The starting design is a 124-residue nanobody modelled against a copper chaperone from Gammaproteobacteria. All structures and binding effects described here are computed predictions, not measurements.

Target sequence: MKVQLNVTGMTCNHCISMVNKAIAALQADAKVTADLALQQVSVESRLTAEEIIAALDDAGYPATER

Starting nanobody: QVQLQESGGGLVQTGGSLRLSCKASGRISSTSVMAWSRQAPGKQREFVASILWGDGSTYYSGSVKGRFTVSRDNAKETVYLQMNDLKPEDSAVYYCAAVVFTQSGSTYTTETYWGRGTQVTVSS

In silico complex, binder last:
Amino acid sequence: MKVQLNVTGMTCNHCISMVNKAIAALQADAKVTADLALQQVSVESRLTAEEIIAALDDAGYPATER
Amino acid sequence: QVQLQESGGGLVQTGGSLRLSCKASGRISSTSVMAWSRQAPGKQREFVASILWGDGSTYYSGSVKGRFTVSRDNAKETVYLQMNDLKPEDSAVYYCAAVVFTQSGSTYTTETYWGRGTQVTVSS
């Protein structure tokens, strides 16, 4: 399943590492592609968009499905 | 490419302690996440704990919080899982994982590397 998100506040390497840490806690082998310039994340996993968005919001990175 | 080797598993009595180690070789950077997962027979692999390589921040599943501690030694490129107050339900194969980014311009993509696992058995 591929989920595509806009992620608010993802502007630096530390930010993407925190986003990745939140997703990895749900599924460590999820494939995450992050673009800092566009503030976009794509996740290939078994997770739903709702699960990913909830985890990112808890980590301080509000996200919307695009 | 990252290679991972777990060690420290074994047989321990209920209430006992055990320390797992995971030696990493290859490209580990400040954006990498090191994680412990476990799989008991007939169950799905479940998250146990993680640590962000760069700042050492940790995260724990609710089932192990307060009993397990994940830590790292940057110089040895090693992640540890200290397991205290062990219970029979903690029995599983424990796997180390490294989630690493590859960067091209402003784009970062993860790849996950797994160790072969180490068996932990907690007896009553």

Residues are numbered sequentially along each chain, not by an antibody scheme. The binder's CDR3 loop runs alongside a target strand, with Ser106, Tyr108 and Thr110 making backbone-to-backbone hydrogen bonds to target Leu36, Ala34 and Val32. CDR1, CDR2 and binder Phe101 meet the target's helical face, from Asn13 to Ala25. From the framework, Phe47 rests on target Ala25, and Trp114 on target Ala28 and Asp29. Each design edits the best one so far, called the template.

## Design 1: Leu52→Gly

Binder Leu52, in CDR2, rests against target Ser17. The model output for Leu52→Gly is impaired binding. Glycine only grazes target Lys21, so removing the side chain probably leaves a gap against the helix.

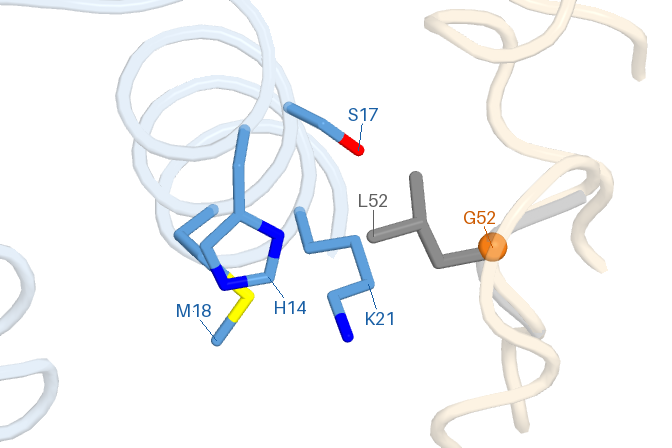
Leu52→Gly, with the old side chain gray, the new residue orange, and target His14, Ser17, Met18 and Lys21 blue. These views use one predicted model apiece and draw its polar contacts as dashes; some don't hold up in repeat predictions, and the text doesn't count them.

## Design 2: Thr110→Tyr

Besides pairing with the strand, binder Thr110 packs against target Val32 and hydrogen-bonds to the backbone of target Ala30 and Val32. The computed binding call for Thr110→Tyr is a large loss. No reliable pose emerges. Tyrosine plausibly cannot reproduce the short-range bonds of threonine's hydroxyl.

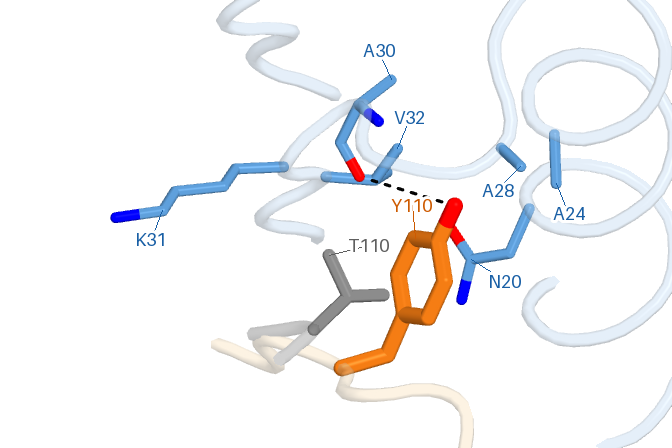
Thr110→Tyr beside target Asn20, Ala30 and Val32.

## Design 3: Thr107→Ile

Binder Thr107, in CDR3, hydrogen-bonds to target Asp35. In the Thr107→Ile variant, the binder's predicted hold is stronger, and this becomes the template. Isoleucine trades the bond for packing against the same aspartate. Its β-branched shape may preserve the extended backbone while covering more surface.

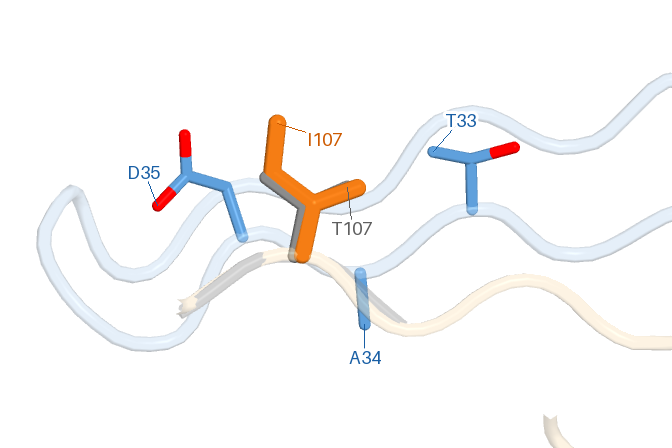
Thr107→Ile with target Thr33, Ala34 and Asp35.

## Design 4: Ser106→Pro, Thr109→Ile, Thr110→Phe

In CDR3, Ser106 bonds to target Asp35 and Leu36, Thr109 leans on target Lys31, and Thr110 bonds to target Ala30 and Val32. The model reports greatly impaired binding.

Backbone pairing survives, but the side-chain bonds from positions 106 and 110 vanish, and Ile109 makes little contact. Phe110 reaches target Ile16 and Asn20, which binder Phe101 loses. Both the missing bonds and this displacement may contribute.

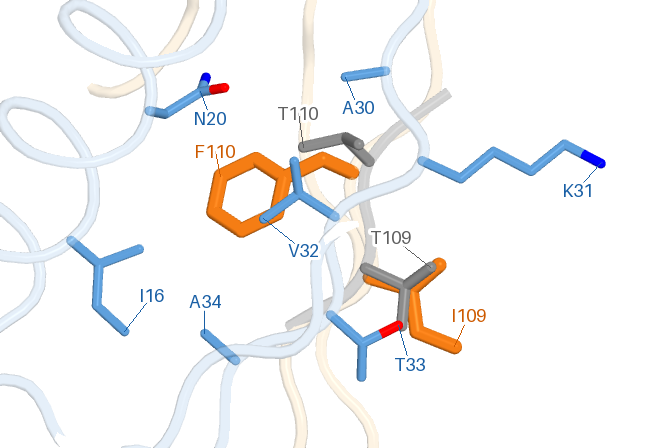
Thr110→Phe and Thr109→Ile near target Ile16, Asn20, Val32 and Thr33.

## Design 5: Phe101→Tyr

Binder Phe101, in CDR3, lies against target Ile16 and Asn20. The predicted binding call for Phe101→Tyr is a loss. Tyrosine keeps both contacts and adds a hydrogen bond to the backbone of target Ile16, so the contacts do not explain the result.

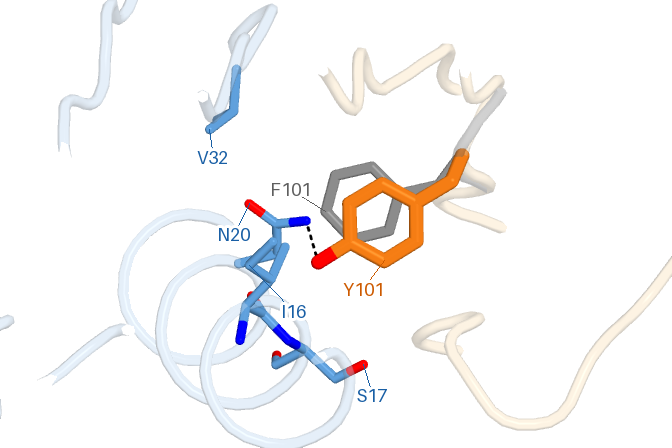
Phe101→Tyr with target Ile16, Ser17 and Asn20.

## Design 6: Ser30→His, Tyr108→Leu, Thr112→Tyr

Binder Ser30 skims target Ser17. In CDR3, Tyr108 bonds to target Asn13 and covers target Ile16 and Leu36, while Thr112 bonds to the backbone of target Ala28. In this variant, the modelled hold is much weaker. The binder has no dependable placement. Losing two hydrogen-bonding side chains is a plausible cause, but the edits cannot be separated.

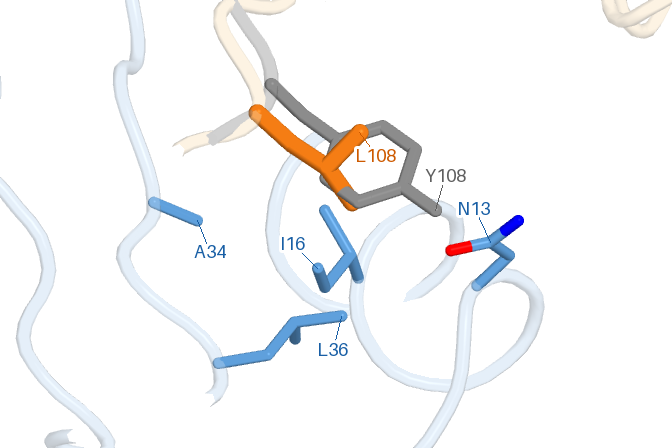
Tyr108→Leu among target Asn13, Ile16, Ala34 and Leu36.

## Design 7: Val99→Trp

Binder Val99, early in CDR3, lightly touches target Asn20, Ala24 and Ala28. The model output for Val99→Trp is severely impaired binding. The complex cannot be placed with confidence, perhaps because the indole holds the surfaces apart. Light contact need not mean spare room.

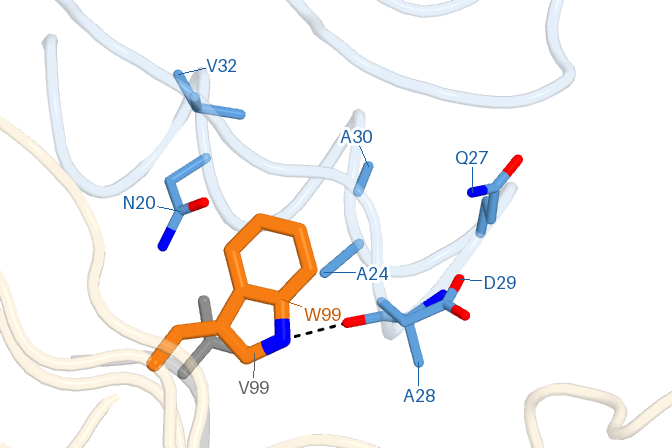
Val99→Trp near target Asn20, Ala24 and Ala28.

## Design 8: Phe101→Pro, Ser106→Asn, Thr109→Phe

Binder Phe101 covers target Ile16 and Asn20, binder Ser106 bonds to target Asp35, and binder Thr109 meets target Lys31. The computed call for these edits is a large loss.

Pro101 scarcely reaches target Asn20, Asn106 keeps its backbone pairing but lacks the aspartate bond, and Phe109 rests on target Thr33. Binder Thr110 also loses its bond to target Ala30, suggesting that the combination disturbs CDR3.

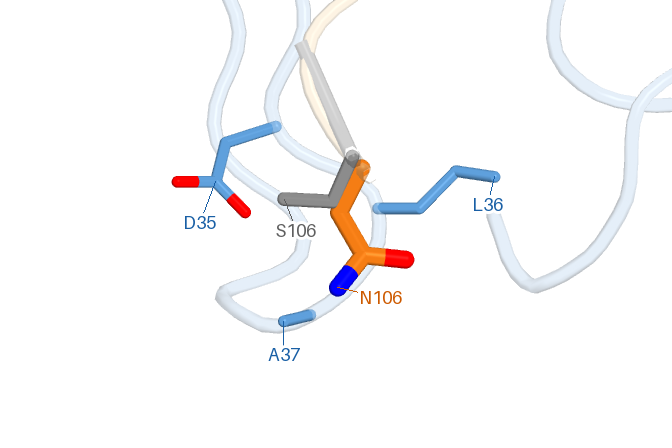
Ser106→Asn beside target Asp35, Leu36 and Ala37.

## Design 9: Ser57→Gly

In this template, CDR2's Ser57 only brushes target Met18 and Lys21. In the Ser57→Gly variant, the predicted hold is essentially unchanged, and the edit is not kept. Glycine still brushes the lysine, and the serine side chain seems to contribute little here.

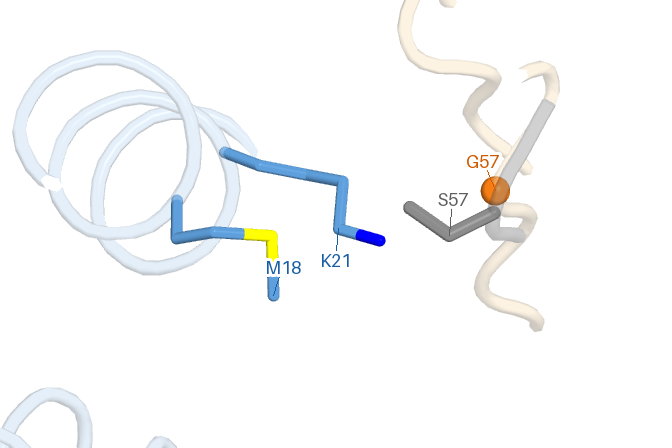
Ser57→Gly with target Met18 and Lys21.

## Design 10: Thr109→Lys

Binder Thr109 sits against target Lys31. The model reports about the same binding for Thr109→Lys, so the template stays. The new lysine lies on target Thr33 instead. Side chains alternate sides along a strand, so this one probably points away from the tighter face used by binder positions 108 and 110.

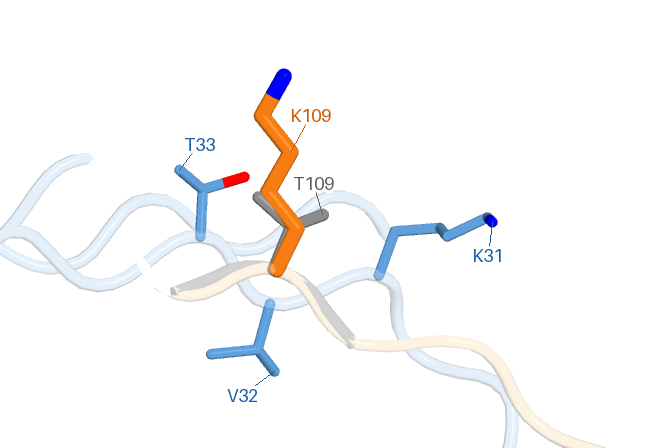
Thr109→Lys alongside target Lys31, Val32 and Thr33.

## Design 11: Leu52→Thr

In the current template, binder Leu52 contacts target Ser17, Met18 and Lys21. The predicted call for Leu52→Thr is a loss. Threonine barely reaches the lysine, and binder Asp55 loses contact with target His14. Like glycine, threonine appears too short to fill this space.

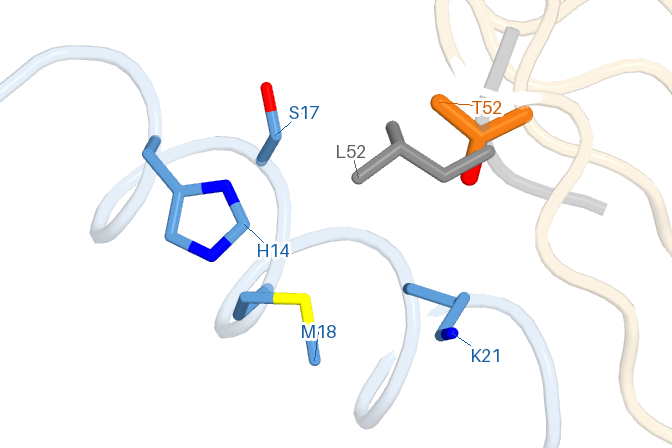
Leu52→Thr facing target His14, Ser17, Met18 and Lys21.

## Design 12: Thr109→Gln

Binder Thr109, resting on target Lys31, now becomes glutamine. The binder's modelled hold is about the same, and threonine is retained. Gln109 hydrogen-bonds to target Thr33, but this may merely replace bonds that both groups could make with water.

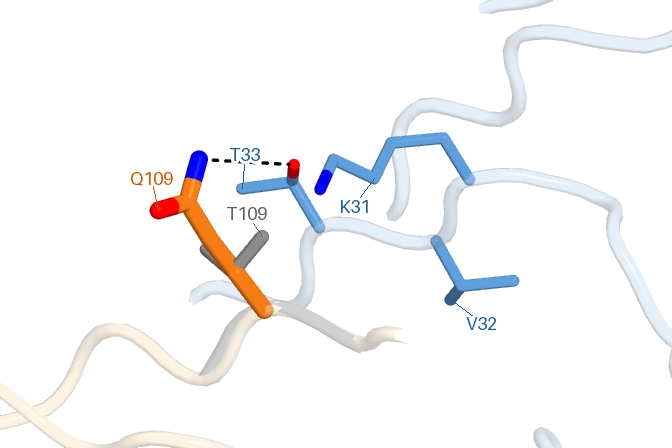
Thr109→Gln with target Lys31, Val32 and Thr33.

## Design 13: Ser57→Ile, Tyr59→Met, Ile107→Tyr

In CDR2, Ser57 grazes the target helix and Tyr59 covers target Ala25; in CDR3, Ile107 meets target Asp35. The model output for the three edits is greatly impaired binding.

Ile57 gains packing against target Met18 and Tyr107 against target Thr33, but Met59 makes only glancing contacts. Binder Tyr108 stops packing against target Asn13, and binder Asp55 leaves target His14. The added bulk may shift the binder, though no single edit can be blamed.

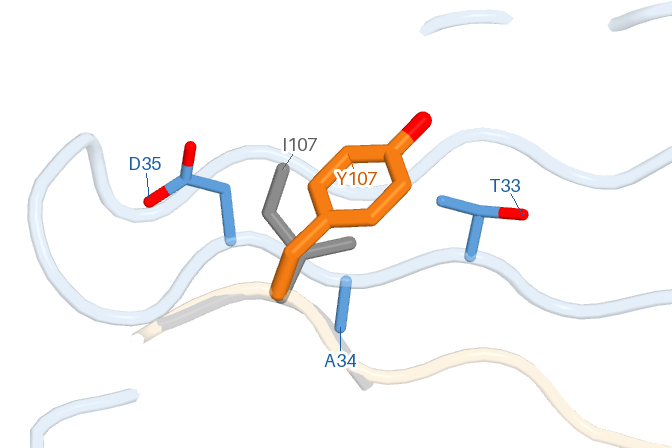
Ile107→Tyr beside target Thr33, Ala34 and Asp35.

## Design 14: Val33→Phe

Binder Val33, in CDR1, lies against target Lys21. The computed call for Val33→Phe is a large loss. There is no trustworthy pose to inspect, but a rigid ring is probably too large this close to the helix.

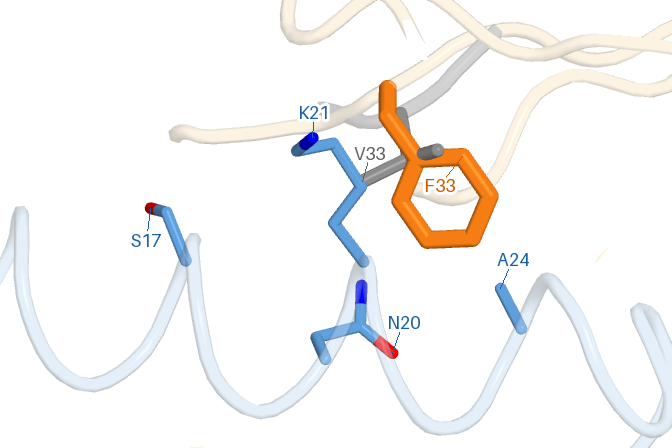
Val33→Phe laid onto the earlier design's pose, near target Ser17, Asn20, Lys21 and Ala24.

## Design 15: Ser50→Arg

Binder Ser50, in CDR2, just reaches target Lys21. In the Ser50→Arg variant, the predicted hold is far weaker. Arginine presses against that lysine, and repulsion between the positive charges is the likely problem. Elsewhere, binder Thr31 and Val33 gain contacts with target Asn20, while binder Asp55 and Tyr108 lose packing against target His14 and Asn13, respectively.

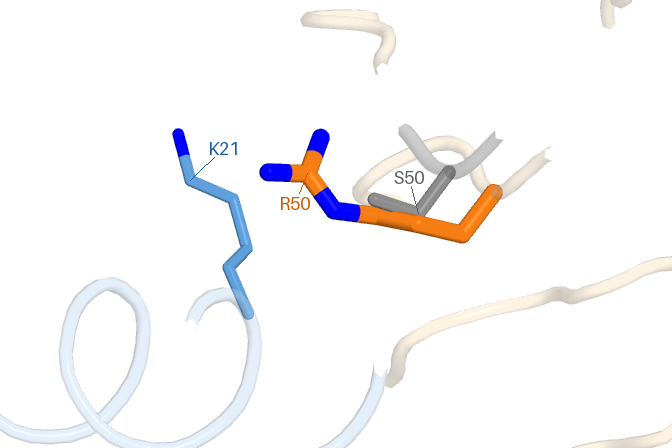
Ser50→Arg next to target Lys21.

## Design 16: Leu52→Phe, Ile107→Leu, Thr109→Ile

Binder Leu52 spans target Ser17, Met18 and Lys21, while binder Ile107 and Thr109 meet target Asp35 and Lys31. The model reports severely impaired binding.

Phe52 and Leu107 keep their predecessors' partners, and both Leu107 and Ile109 reach target Thr33. However, binder Val33, Asp55 and Thr112 lose packing against target Lys21, His14 and Ala28, respectively. The combination may fit locally at the expense of the wider interface.

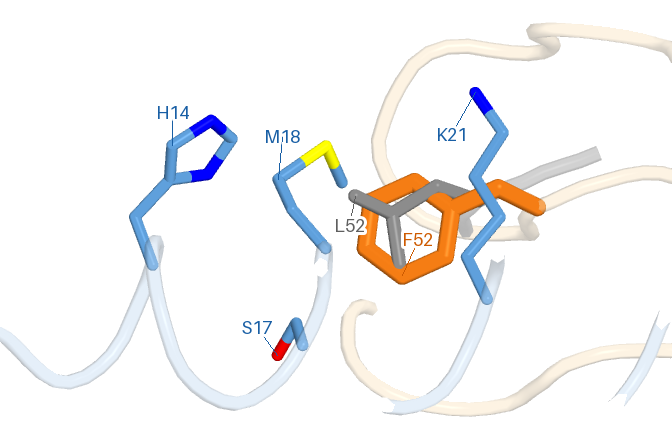
Leu52→Phe with target His14, Ser17, Met18 and Lys21.

## Design 17: Ser57→Tyr, Tyr108→Thr, Thr109→Gln

Binder Ser57 skims the helix, binder Tyr108 engages target Asn13, Ile16 and Leu36, and binder Thr109 touches target Lys31. The predicted call is a large loss.

Tyr57 finds target His14 and Gln109 target Thr33. Thr108 keeps its backbone pairing and target Ile16 but gives up target Asn13 and Leu36, and binder Thr110 loses its bond to target Ala30. Since Thr109→Gln alone is neutral, suspicion falls on the other two edits.

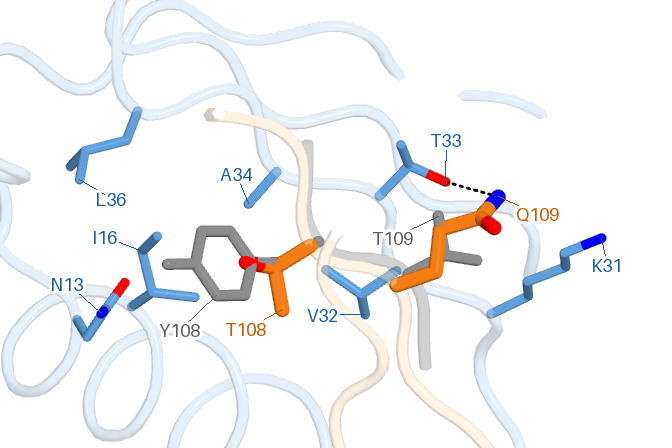
Tyr108→Thr and Thr109→Gln near target Asn13, Ile16, Thr33 and Leu36.

## Design 18: Thr31→Asp, Val33→Ile, Phe101→Ile

In CDR1, Thr31 grazes target Asn13, Ser17 and Asn20, and Val33 meets target Lys21; in CDR3, Phe101 covers target Ile16 and Asn20. In this variant, the modelled hold is stronger, and all three edits enter the template.

Ile33 packs against both target Asn20 and Lys21. Asp31 only brushes target Ser17, Ile101 barely reaches target Asn20, and binder Asp55 leaves target His14. Slightly more bulk at position 33 with less at 101 may seat the helix better, but no edit is isolated.

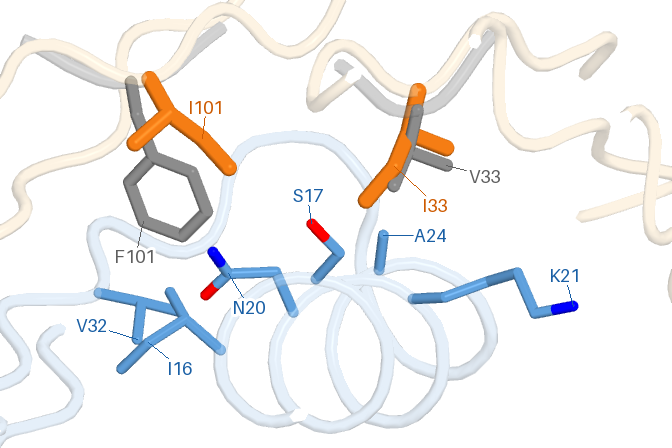
Val33→Ile and Phe101→Ile facing target Ile16, Asn20 and Lys21.

## Design 19: Thr109→Ile

In the new template, binder Thr109 only skims target Lys31, Val32 and Thr33. The model output for Thr109→Ile is essentially unaltered binding, and the edit is not kept. Isoleucine settles on target Thr33, again suggesting a tolerant position where contact adds little.

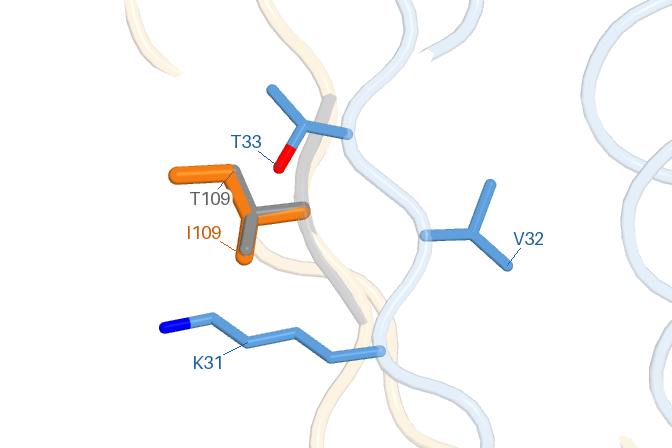
Thr109→Ile alongside target Lys31, Val32 and Thr33.

## What the target asks of a binder

The best design overall is design 18, which carries Thr31→Asp, Val33→Ile, Phe101→Ile and Thr107→Ile. It is predicted to bind far better than the start, with a confidently modelled interface.

Final nanobody: QVQLQESGGGLVQTGGSLRLSCKASGRISSDSIMAWSRQAPGKQREFVASILWGDGSTYYSGSVKGRFTVSRDNAKETVYLQMNDLKPEDSAVYYCAAVVITQSGSIYTTETYWGRGTQVTVSS

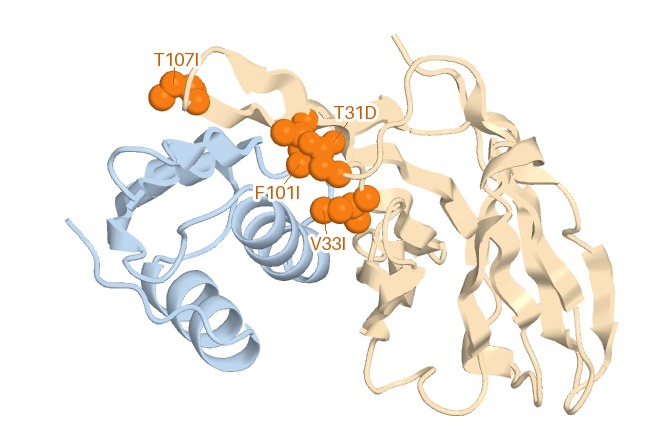
The whole final complex, with the target pale blue, the binder pale orange and side chains that differ from the start as orange spheres.

The predictions favor a CDR3 that pairs with the target's strand through binder positions 106, 108 and 110. Threonine suits 110, where a short hydroxyl-bearing side chain reaches the target backbone. Ser106, Tyr108 and Thr112 also supply side-chain hydrogen bonds that look worth keeping, although they are changed only in combinations. Isoleucine is favored over threonine at 107, while 109 accepts lysine, glutamine or isoleucine without benefit.

Against the helix, the predictions favor medium aliphatic side chains: leucine at binder position 52, and isoleucine at 33 and 101 as a set with Asp31. The binder's aromatic Phe47, Tyr59 and Trp114 cover the patch around target Ala25 and Ala28, though their individual worth is untested.

The binder edits to avoid are aromatic rings at 33, 99 or 110, tyrosine at 101, short side chains at 52, and arginine at 50 beside target Lys21. On this surface, a side chain of fitting size appears to count for more than an extra contact or hydrogen bond.